# Fitting a helical minibinder to the strand surface of NapD

A helix lying across β-strands has to fit a shallow surface, and at this site that surface mixed aliphatic and aromatic side chains with a charged rim. The problem was to cover the nonpolar patches without crowding them or stranding the neighbouring polar groups.

The target was the periplasmic nitrate reductase component NapD from a hydrothermal vent metagenome, possibly a single domain of it. All structures, and all judgments of whether a change helped, hurt or preserved binding, were computed rather than measured.

Target sequence: MSKAKNSIDICGILVQVSEKQAQQVEGKLNAIAGVEVHGLSEDLRLVVTIEQGSQGAIVETIDGINVMSGVVSTALVYQHSESC

Starting binder, 93 residues: SKEAKRKMIKEMAKAFVKIMAKALDEIKKAKDEDDEDYEEKIEKIMEKAAEEFKEALEEIVEEFEEDFDDLDEINYIKNHFVEQFEQFLELLQ

Co-folded model of the target and the binder:
Amino acid sequence: MSKAKNSIDICGILVQVSEKQAQQVEGKLNAIAGVEVHGLSEDLRLVVTIEQGSQGAIVETIDGINVMSGVVSTALVYQHSESC
Amino acid sequence: SKEAKRKMIKEMAKAFVKIMAKALDEIKKAKDEDDEDYEEKIEKIMEKAAEEFKEALEEIVEEFEEDFDDLDEINYIKNHFVEQFEQFLELLQ
């Protein structure tokens, strides 16, 4: 938990959403620090990247997304962790 | 520079997820067409996605390479992204 340590932790996830709540979920995701929505697939999966200070923070963020209203499931597509 | 490295990795991750999402949509369409050769179509989609990703990574590297002292580090990161992309594609089969 050292603040002097710079980590580059990024993951990409696909967030399956309900059609009726897709825009609401997109808005909520973009409001989370380090989370960015890049599009919605035809199969109703939001293309999302998460950049945060640690793998633990990313895991907590994914857990929060999983329980969000309108989110059916999440799938981890890519994860990169690098200490600076 | 550490800021340039962070920006580069973020762009690579963004390209990864966008291209993968596109490939997933194309695979779903190929399966929905119910062609008897849909497995071959899926393989071609995956090969095309991998090529598209490699091209995107090369463009990203060109954008950031002047900000790095060690091109071996850039190539290591690029190769790591490619390896992870190909590994994920195998999970889609």
């Amino acid at each position: 938990m050292s603040k002097a340590k710079n980590s580059i932790d990024i993951c990409g996830i696909l967030v399956q959403v309900s059609e009726k709540q897709a825009q609401q979920v997109e808005g909520k995701l973009n409001a989370i620090a380090g989370v960015e929505v890049h599009g919605l697939s035809e199969d109703l999966r939001l293309v999302v990247t998460i950049e945060q200070g640690s793998q633990g923070a990313i895991v907590e963020t994914i857990d929060g997304i999983n329980v969000m209203s309108g989110v059916v499931s999440t799938a981890l597509v890519y994860q990169h962790s690098e200490s600076c | 520079s550490k800021e340039a490295k962070r920006k580069m990795i973020k762009e690579m991750a963004k390209a990864f997820v966008k291209i993968m999402a596109k490939a997933l949509d194309e695979i779903k369409k190929a399966k929905d067409e119910d062609d008897e050769d849909y497995e071959e179509k899926i393989e071609k989609i995956m090969e095309k996605a991998a090529e598209e990703f490699k091209e995107a990574l090369e463009e990203i590297v060109e954008e950031f390479e002047e900000d790095f002292d060690d091109l071996d580090e850039i190539n290591y990161i690029k190769n790591h992204f490619v390896e992870q992309f190909e590994q994920f594609l195998e999970l889609l089969q």

Helix 1 of the binder ran from the target's C84 and E82, across its strands, to its E42–D43 loop. Helix 3 lay against the target's V77 and Y78. The starting design served as the first lead.

## 1. I9→H + K10→L + V17→I + D25→R

The predicted call for I9→H + K10→L + V17→I + D25→R was that binding went down. In the current lead, binder I9 rested on the target's I8, I10 and H80, while K10 formed salt bridges with its E36 and E51. Binder V17 covered target G12 and V47, and D25 hydrogen-bonded to the backbone of target E42. The candidate could not be placed reliably on the target, so no individual change could be blamed.

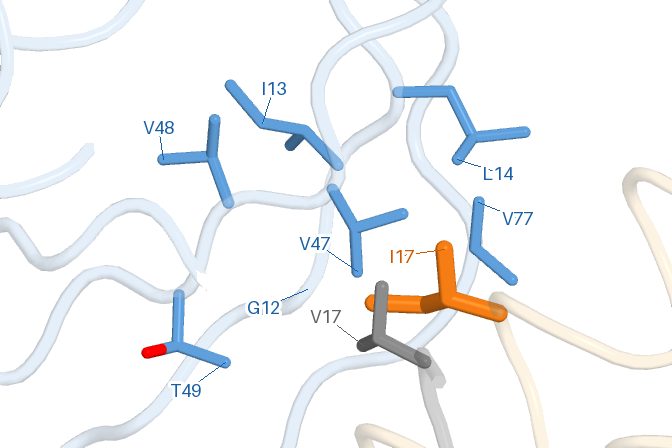
Binder V17→I near target G12, L14 and V47, with the old side chain gray, the new one orange and target residues blue. Only one of the repeated predictions is pictured each time, with dashes for its possible hydrogen bonds; the discussion ignores those that don't recur across predictions.

## 2. F16→W + V17→W

The F16→W + V17→W candidate was assessed next, and its computed binding was weaker than the current lead's. Binder F16 had lain against target V77 and Y78, next to V17 over G12 and V47. No dependable binding mode emerged. Adjacent indole rings may have been too bulky to let the helix settle against the strands.

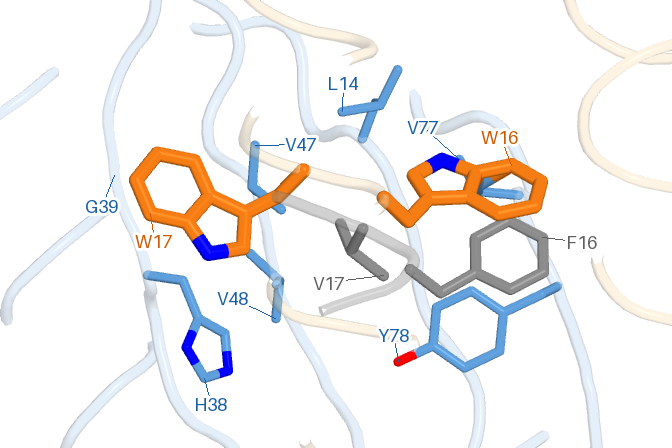
Binder F16→W + V17→W near target L14, V47, V77 and Y78.

## 3. V17→T + K18→L

The V17→T + K18→L candidate, set against the current lead, was predicted to be a far stronger binder. T17 kept valine's contacts with target G12 and V47 and added L14. Where K18 had only grazed target H38 and V47, L18 sat against V47. Binder D25 also gained a salt bridge to target R45.

Threonine retains valine's branched shape, while leucine offers a better nonpolar partner for V47 than lysine does. Either could have contributed, and both were carried forward.

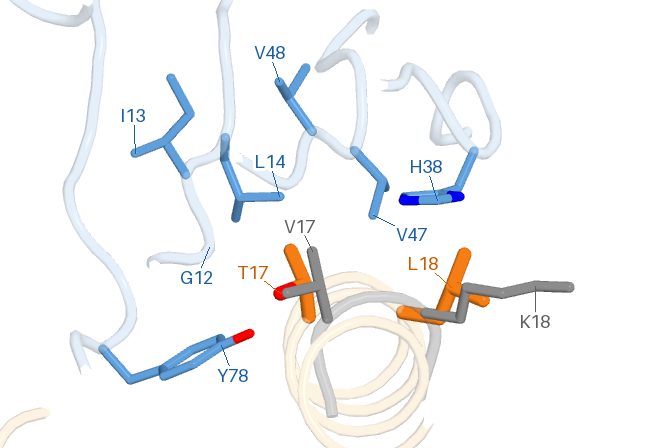
Binder V17→T + K18→L near target G12, L14, H38 and V47.

## 4. K14→R + D25→N

With K14→R + D25→N in the binder, the complex was expected to be less stable. R14 kept lysine's contact with target H38 and added a hydrogen bond to it. Neutral N25 escaped the nearby negative charges of target E42 and D43, but lost both the E42 backbone hydrogen bond and the R45 salt bridge. Binder L24 also left R45. These losses plausibly outweighed the gain, although the changes were not separated.

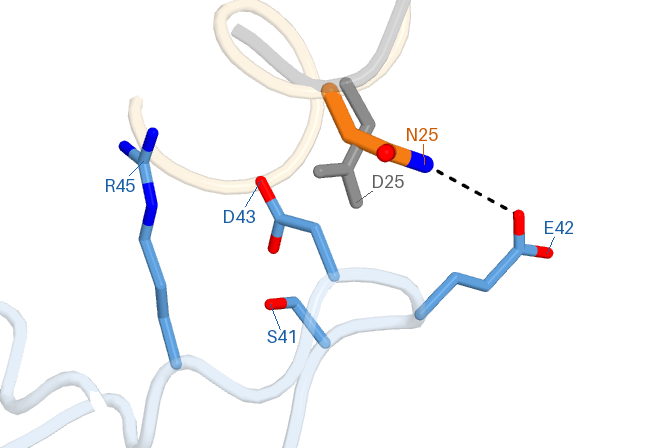
Binder D25→N near target S41, E42, D43 and R45.

## 5. D25→R

For D25→R, the call was a steep fall in predicted binding. Arginine might seem suited to an acidic loop, but R25 merely leaned on target E42 without forming a salt bridge. Aspartate's backbone hydrogen bond and its pairing with target R45 disappeared, as did binder L24's contact with R45. A long cation probably fitted poorly where a short side chain had gripped the backbone.

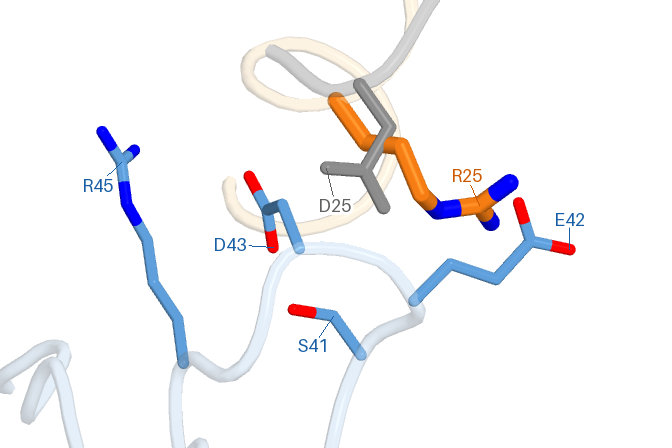
Binder D25→R near target S41, E42, D43 and R45.

## 6. H80→D

The H80→D candidate's modelled binding was stronger than that of the current lead. This helix 3 residue had brushed the target's own H80, and as aspartate it brushed both that histidine and Y78. Binder T17 gained contact with target V77 while M20 lost it, and D25 no longer sat as close to the like-charged target D43. These small shifts gave no clear explanation. The change was kept.

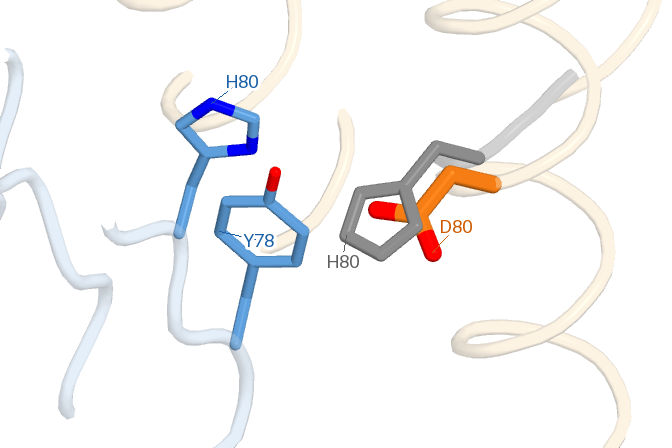
Binder H80→D near target Y78 and H80.

## 7. F81→A

Compared with the current lead, F81→A was computed to be a stronger binder. The phenyl ring on helix 3 had pressed against target Y78, which alanine scarcely reached. Meanwhile, binder K10 gained contact with target I10, and binder E73 drew away from the like-charged target E82, although D25 approached D43 again. Removing the ring may have let the helices seat more comfortably. A81 joined the lead.

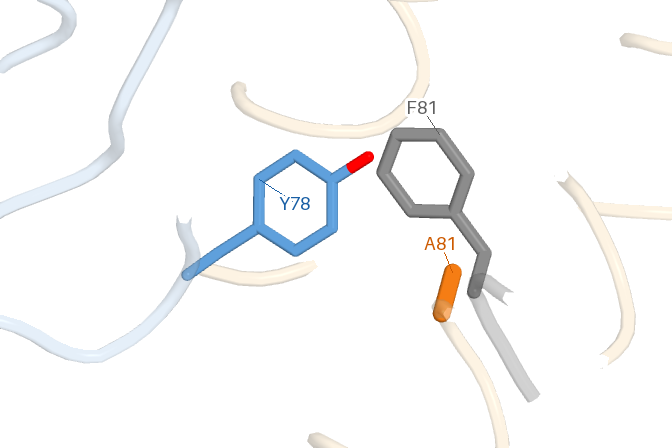
Binder F81→A beside target Y78.

## 8. L91→M

On acquiring L91→M, the binder was expected to form a complex about as stable as before. Neither side chain at this helix 3 position made lasting contact with the target, which fitted the neutral result, though binder K10 lost its contact with target I10. L91 was retained.

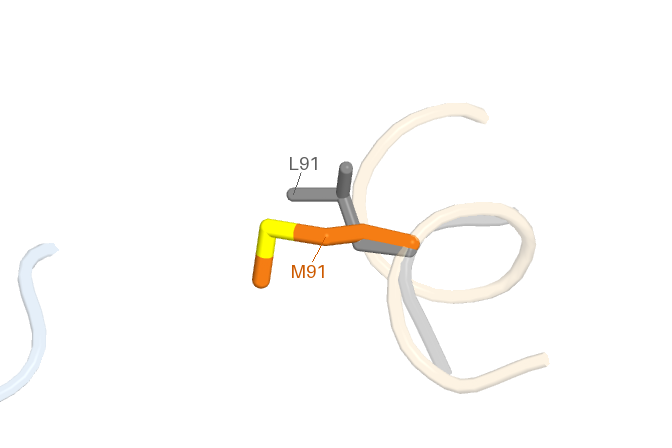
Binder L91→M, with no target residue close enough to draw.

## 9. A21→I

The call for A21→I was that predicted binding dropped sharply. Alanine in helix 1 had lightly touched target L14, S41 and V47, whereas isoleucine pressed against all of them and R45. However, binder D25 lost its hydrogen bonds to target S41 and the E42 backbone, and K10 lost target I10. The branched side chain probably acted as a wedge, gaining local contact at the expense of the fit elsewhere.

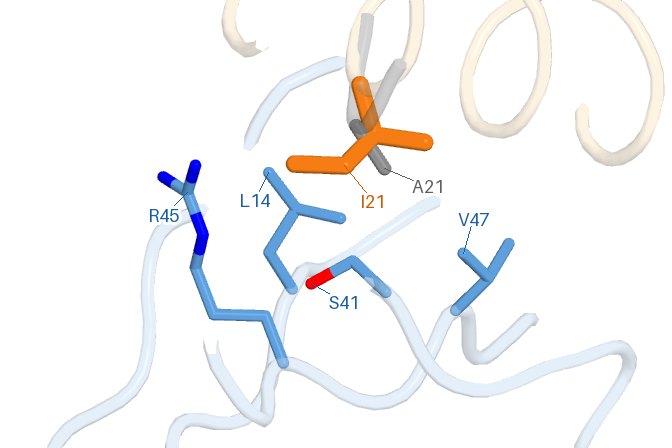
Binder A21→I near target L14, S41, R45 and V47.

## 10. A21→G

When A21→G was assessed, its computed binding was on par with the current lead's. Glycine kept only a faint contact with target L14. Binder T17 reached target I13 and K5 reached E82, but binder E73 also moved close to that glutamate. Together with the isoleucine result, this suggested that position 21 mainly needed to be small. Alanine stayed.

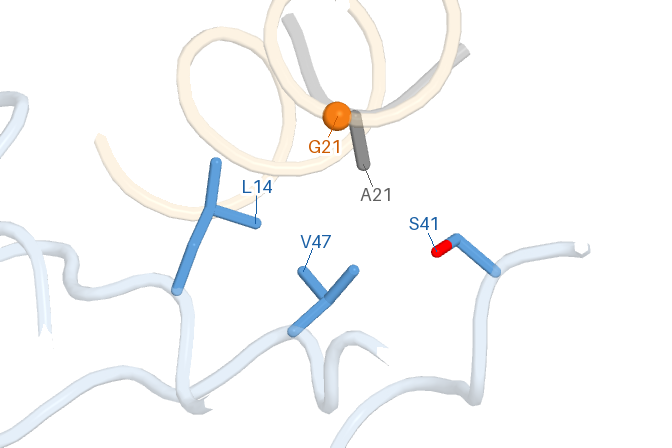
Binder A21→G near target L14, S41 and V47.

## 11. A13→F

The A13→F candidate was predicted to be a much weaker binder than the current lead. The methyl group of binder A13 had tucked against target Y78, and with phenylalanine there the complex had no trustworthy arrangement. Helix 1 probably passed too close to the strands here to accommodate a ring.

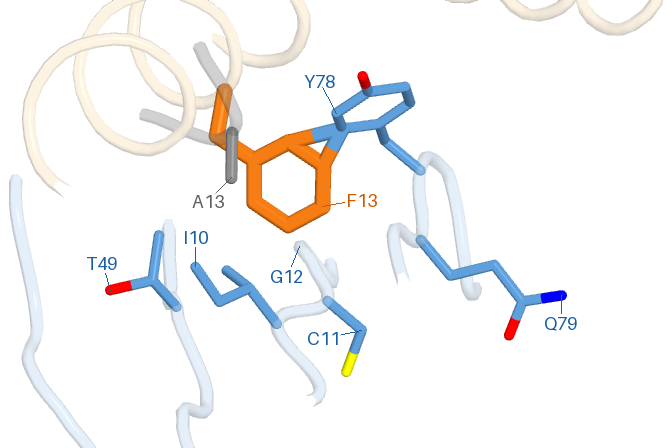
Binder A13→F near target I10, G12, T49 and Y78.

## 12. K10→L + L24→W + D32→R + E36→G

Given K10→L + L24→W + D32→R + E36→G in the binder, the modelled complex was more stable. L10 kept the contact with target I10 while giving up lysine's salt bridges to target E36 and E51. L24 had reached only target R45, but W24 spread across L14, R45 and A75. Binder positions 32 and 36 made no persistent target contact before or after.

Elsewhere, binder K28 paired with target D43, A21 settled onto L14 and K5 onto E82. The indole's broader coverage was a plausible source of the gain, but it was never tested alone. All four changes were carried forward.

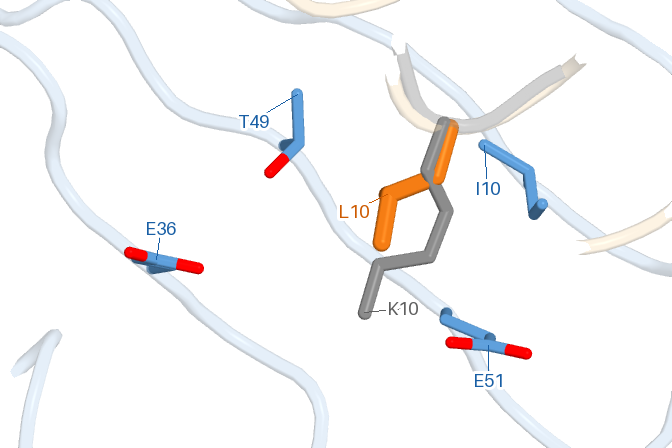
Binder K10→L near target I10, E36, T49 and E51.

## 13. F16→L + T17→V + M20→E + D25→E

For F16→L + T17→V + M20→E + D25→E, the computed call was that binding fell. L16 kept target Y78 but lost V77, and V17 exchanged target L14 for I13. E20 put a charged side chain against nonpolar target V77, which methionine had only skimmed. The longer E25 still touched the acidic loop but lost aspartate's hydrogen bonds and its salt bridge to target R45.

Binder W24 also left target L14 and A75, and K28 lost its D43 salt bridge. New contacts from binder I9, L10 and Y76 apparently did not compensate, and no single cause could be isolated.

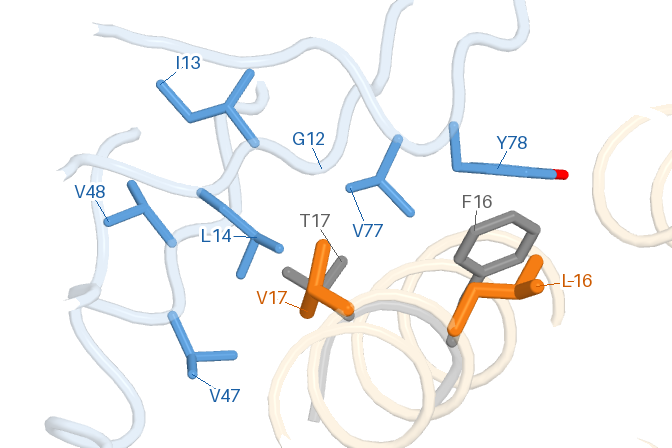
Binder F16→L + T17→V near target G12, L14, V47, V77 and Y78.

## 14. D25→T

The D25→T candidate's predicted binding matched that of the current lead. Aspartate had hydrogen-bonded to target S41 and the E42–D43 backbone and paired with R45. Threonine replaced this network with a hydrogen bond to D43 and removed the like-charge crowding, while binder K29 gained a salt bridge to target E42. In this background, then, a negative charge appeared dispensable when a short side chain still bonded to the loop. D25 was retained.

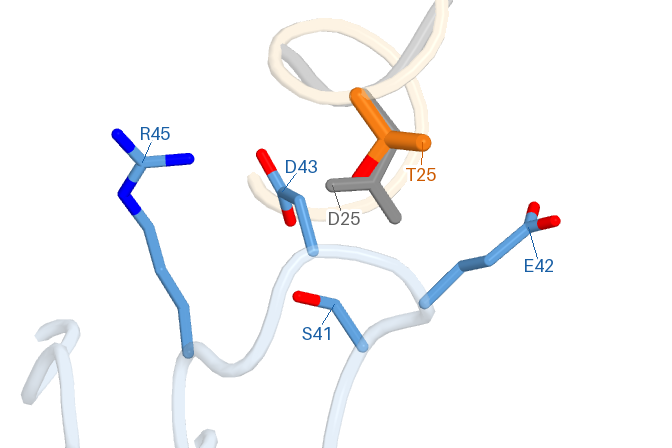
Binder D25→T near target S41, E42, D43 and R45.

## 15. F16→M

Set against the current lead, F16→M was modelled as an equivalent binder. Methionine covered target V77 and Y78 as phenylalanine had, suggesting that nonpolar reach mattered more than aromaticity. Nearby, binder I9 traded target I8 for Y78, T17 traded V77 for I13, and L10 gained T49. The lead kept F16.

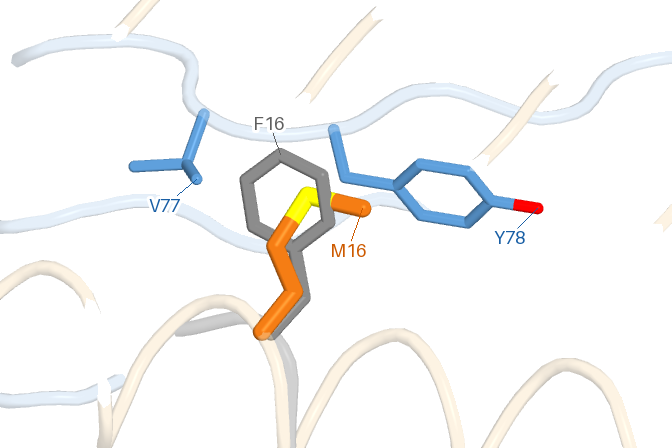
Binder F16→M beside target V77 and Y78.

## 16. F88→Y

With F88→Y, the complex was expected to remain about as stable as before. Either ring on helix 3 lay against target V77, and the added hydroxyl found no partner on the target. Binder D25 gained contact with target D43, without evident benefit. F88 stayed.

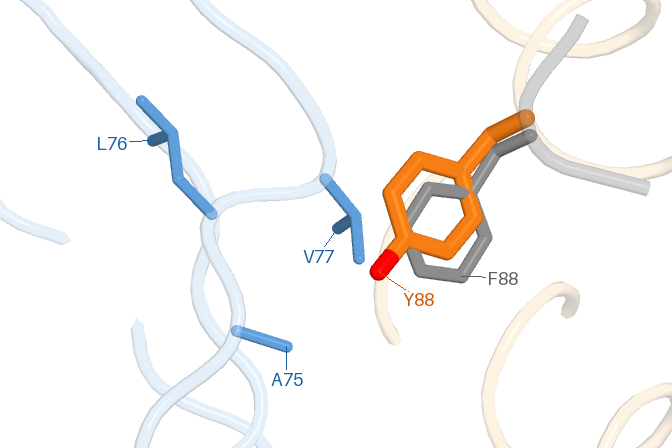
Binder F88→Y near target A75, L76 and V77.

## What the target wanted

The best design was candidate 12, which carried K10→L + V17→T + K18→L + L24→W + D32→R + E36→G + H80→D + F81→A. Its interface was modelled with confidence, and its predicted binding was far stronger than that of the starting design.

Final binder: SKEAKRKMILEMAKAFTLIMAKAWDEIKKAKREDDGDYEEKIEKIMEKAAEEFKEALEEIVEEFEEDFDDLDEINYIKNDAVEQFEQFLELLQ

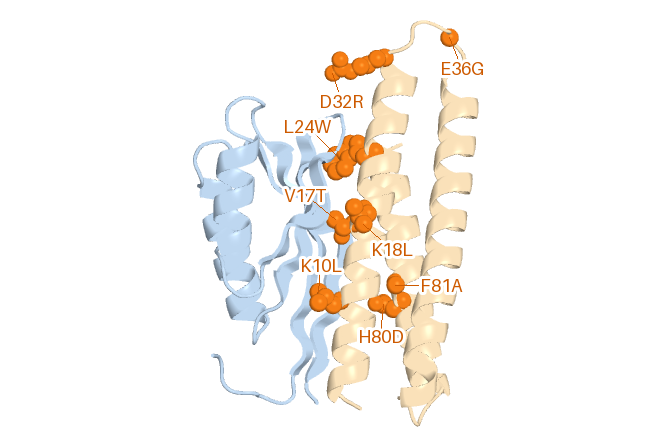
The final complex, with the target pale blue, the binder pale orange and side chains that differ from the start as orange spheres.

The predictions favored a largely nonpolar helix 1 face matched in size to the strands. Binder I9 and L10 covered target I10, phenylalanine or methionine at 16 spanned V77 and Y78, and T17 and L18 met V47. W24 extended over target L14, R45 and A75. The residues at 10, 17, 18 and 24 were favored as parts of combinations, so their separate worth remained uncertain.

At the rim, the predictions favored a short side chain at binder position 25 that could hydrogen-bond to the E42–D43 loop, either aspartate or threonine. Binder K5, R6 and K28 paired with target E82, E51 and D43, respectively, though they were never varied. On helix 3, aspartate at 80 and alanine at 81 were preferred, and either phenylalanine or tyrosine at 88 served against target V77.

The clearest things to avoid were arginine at 25 and bulk at 13 or 21, where alanine fitted, with paired tryptophans at 16 and 17 also disfavored. Added contact was predicted to be a poor trade when it cost the binder its hold on the loop.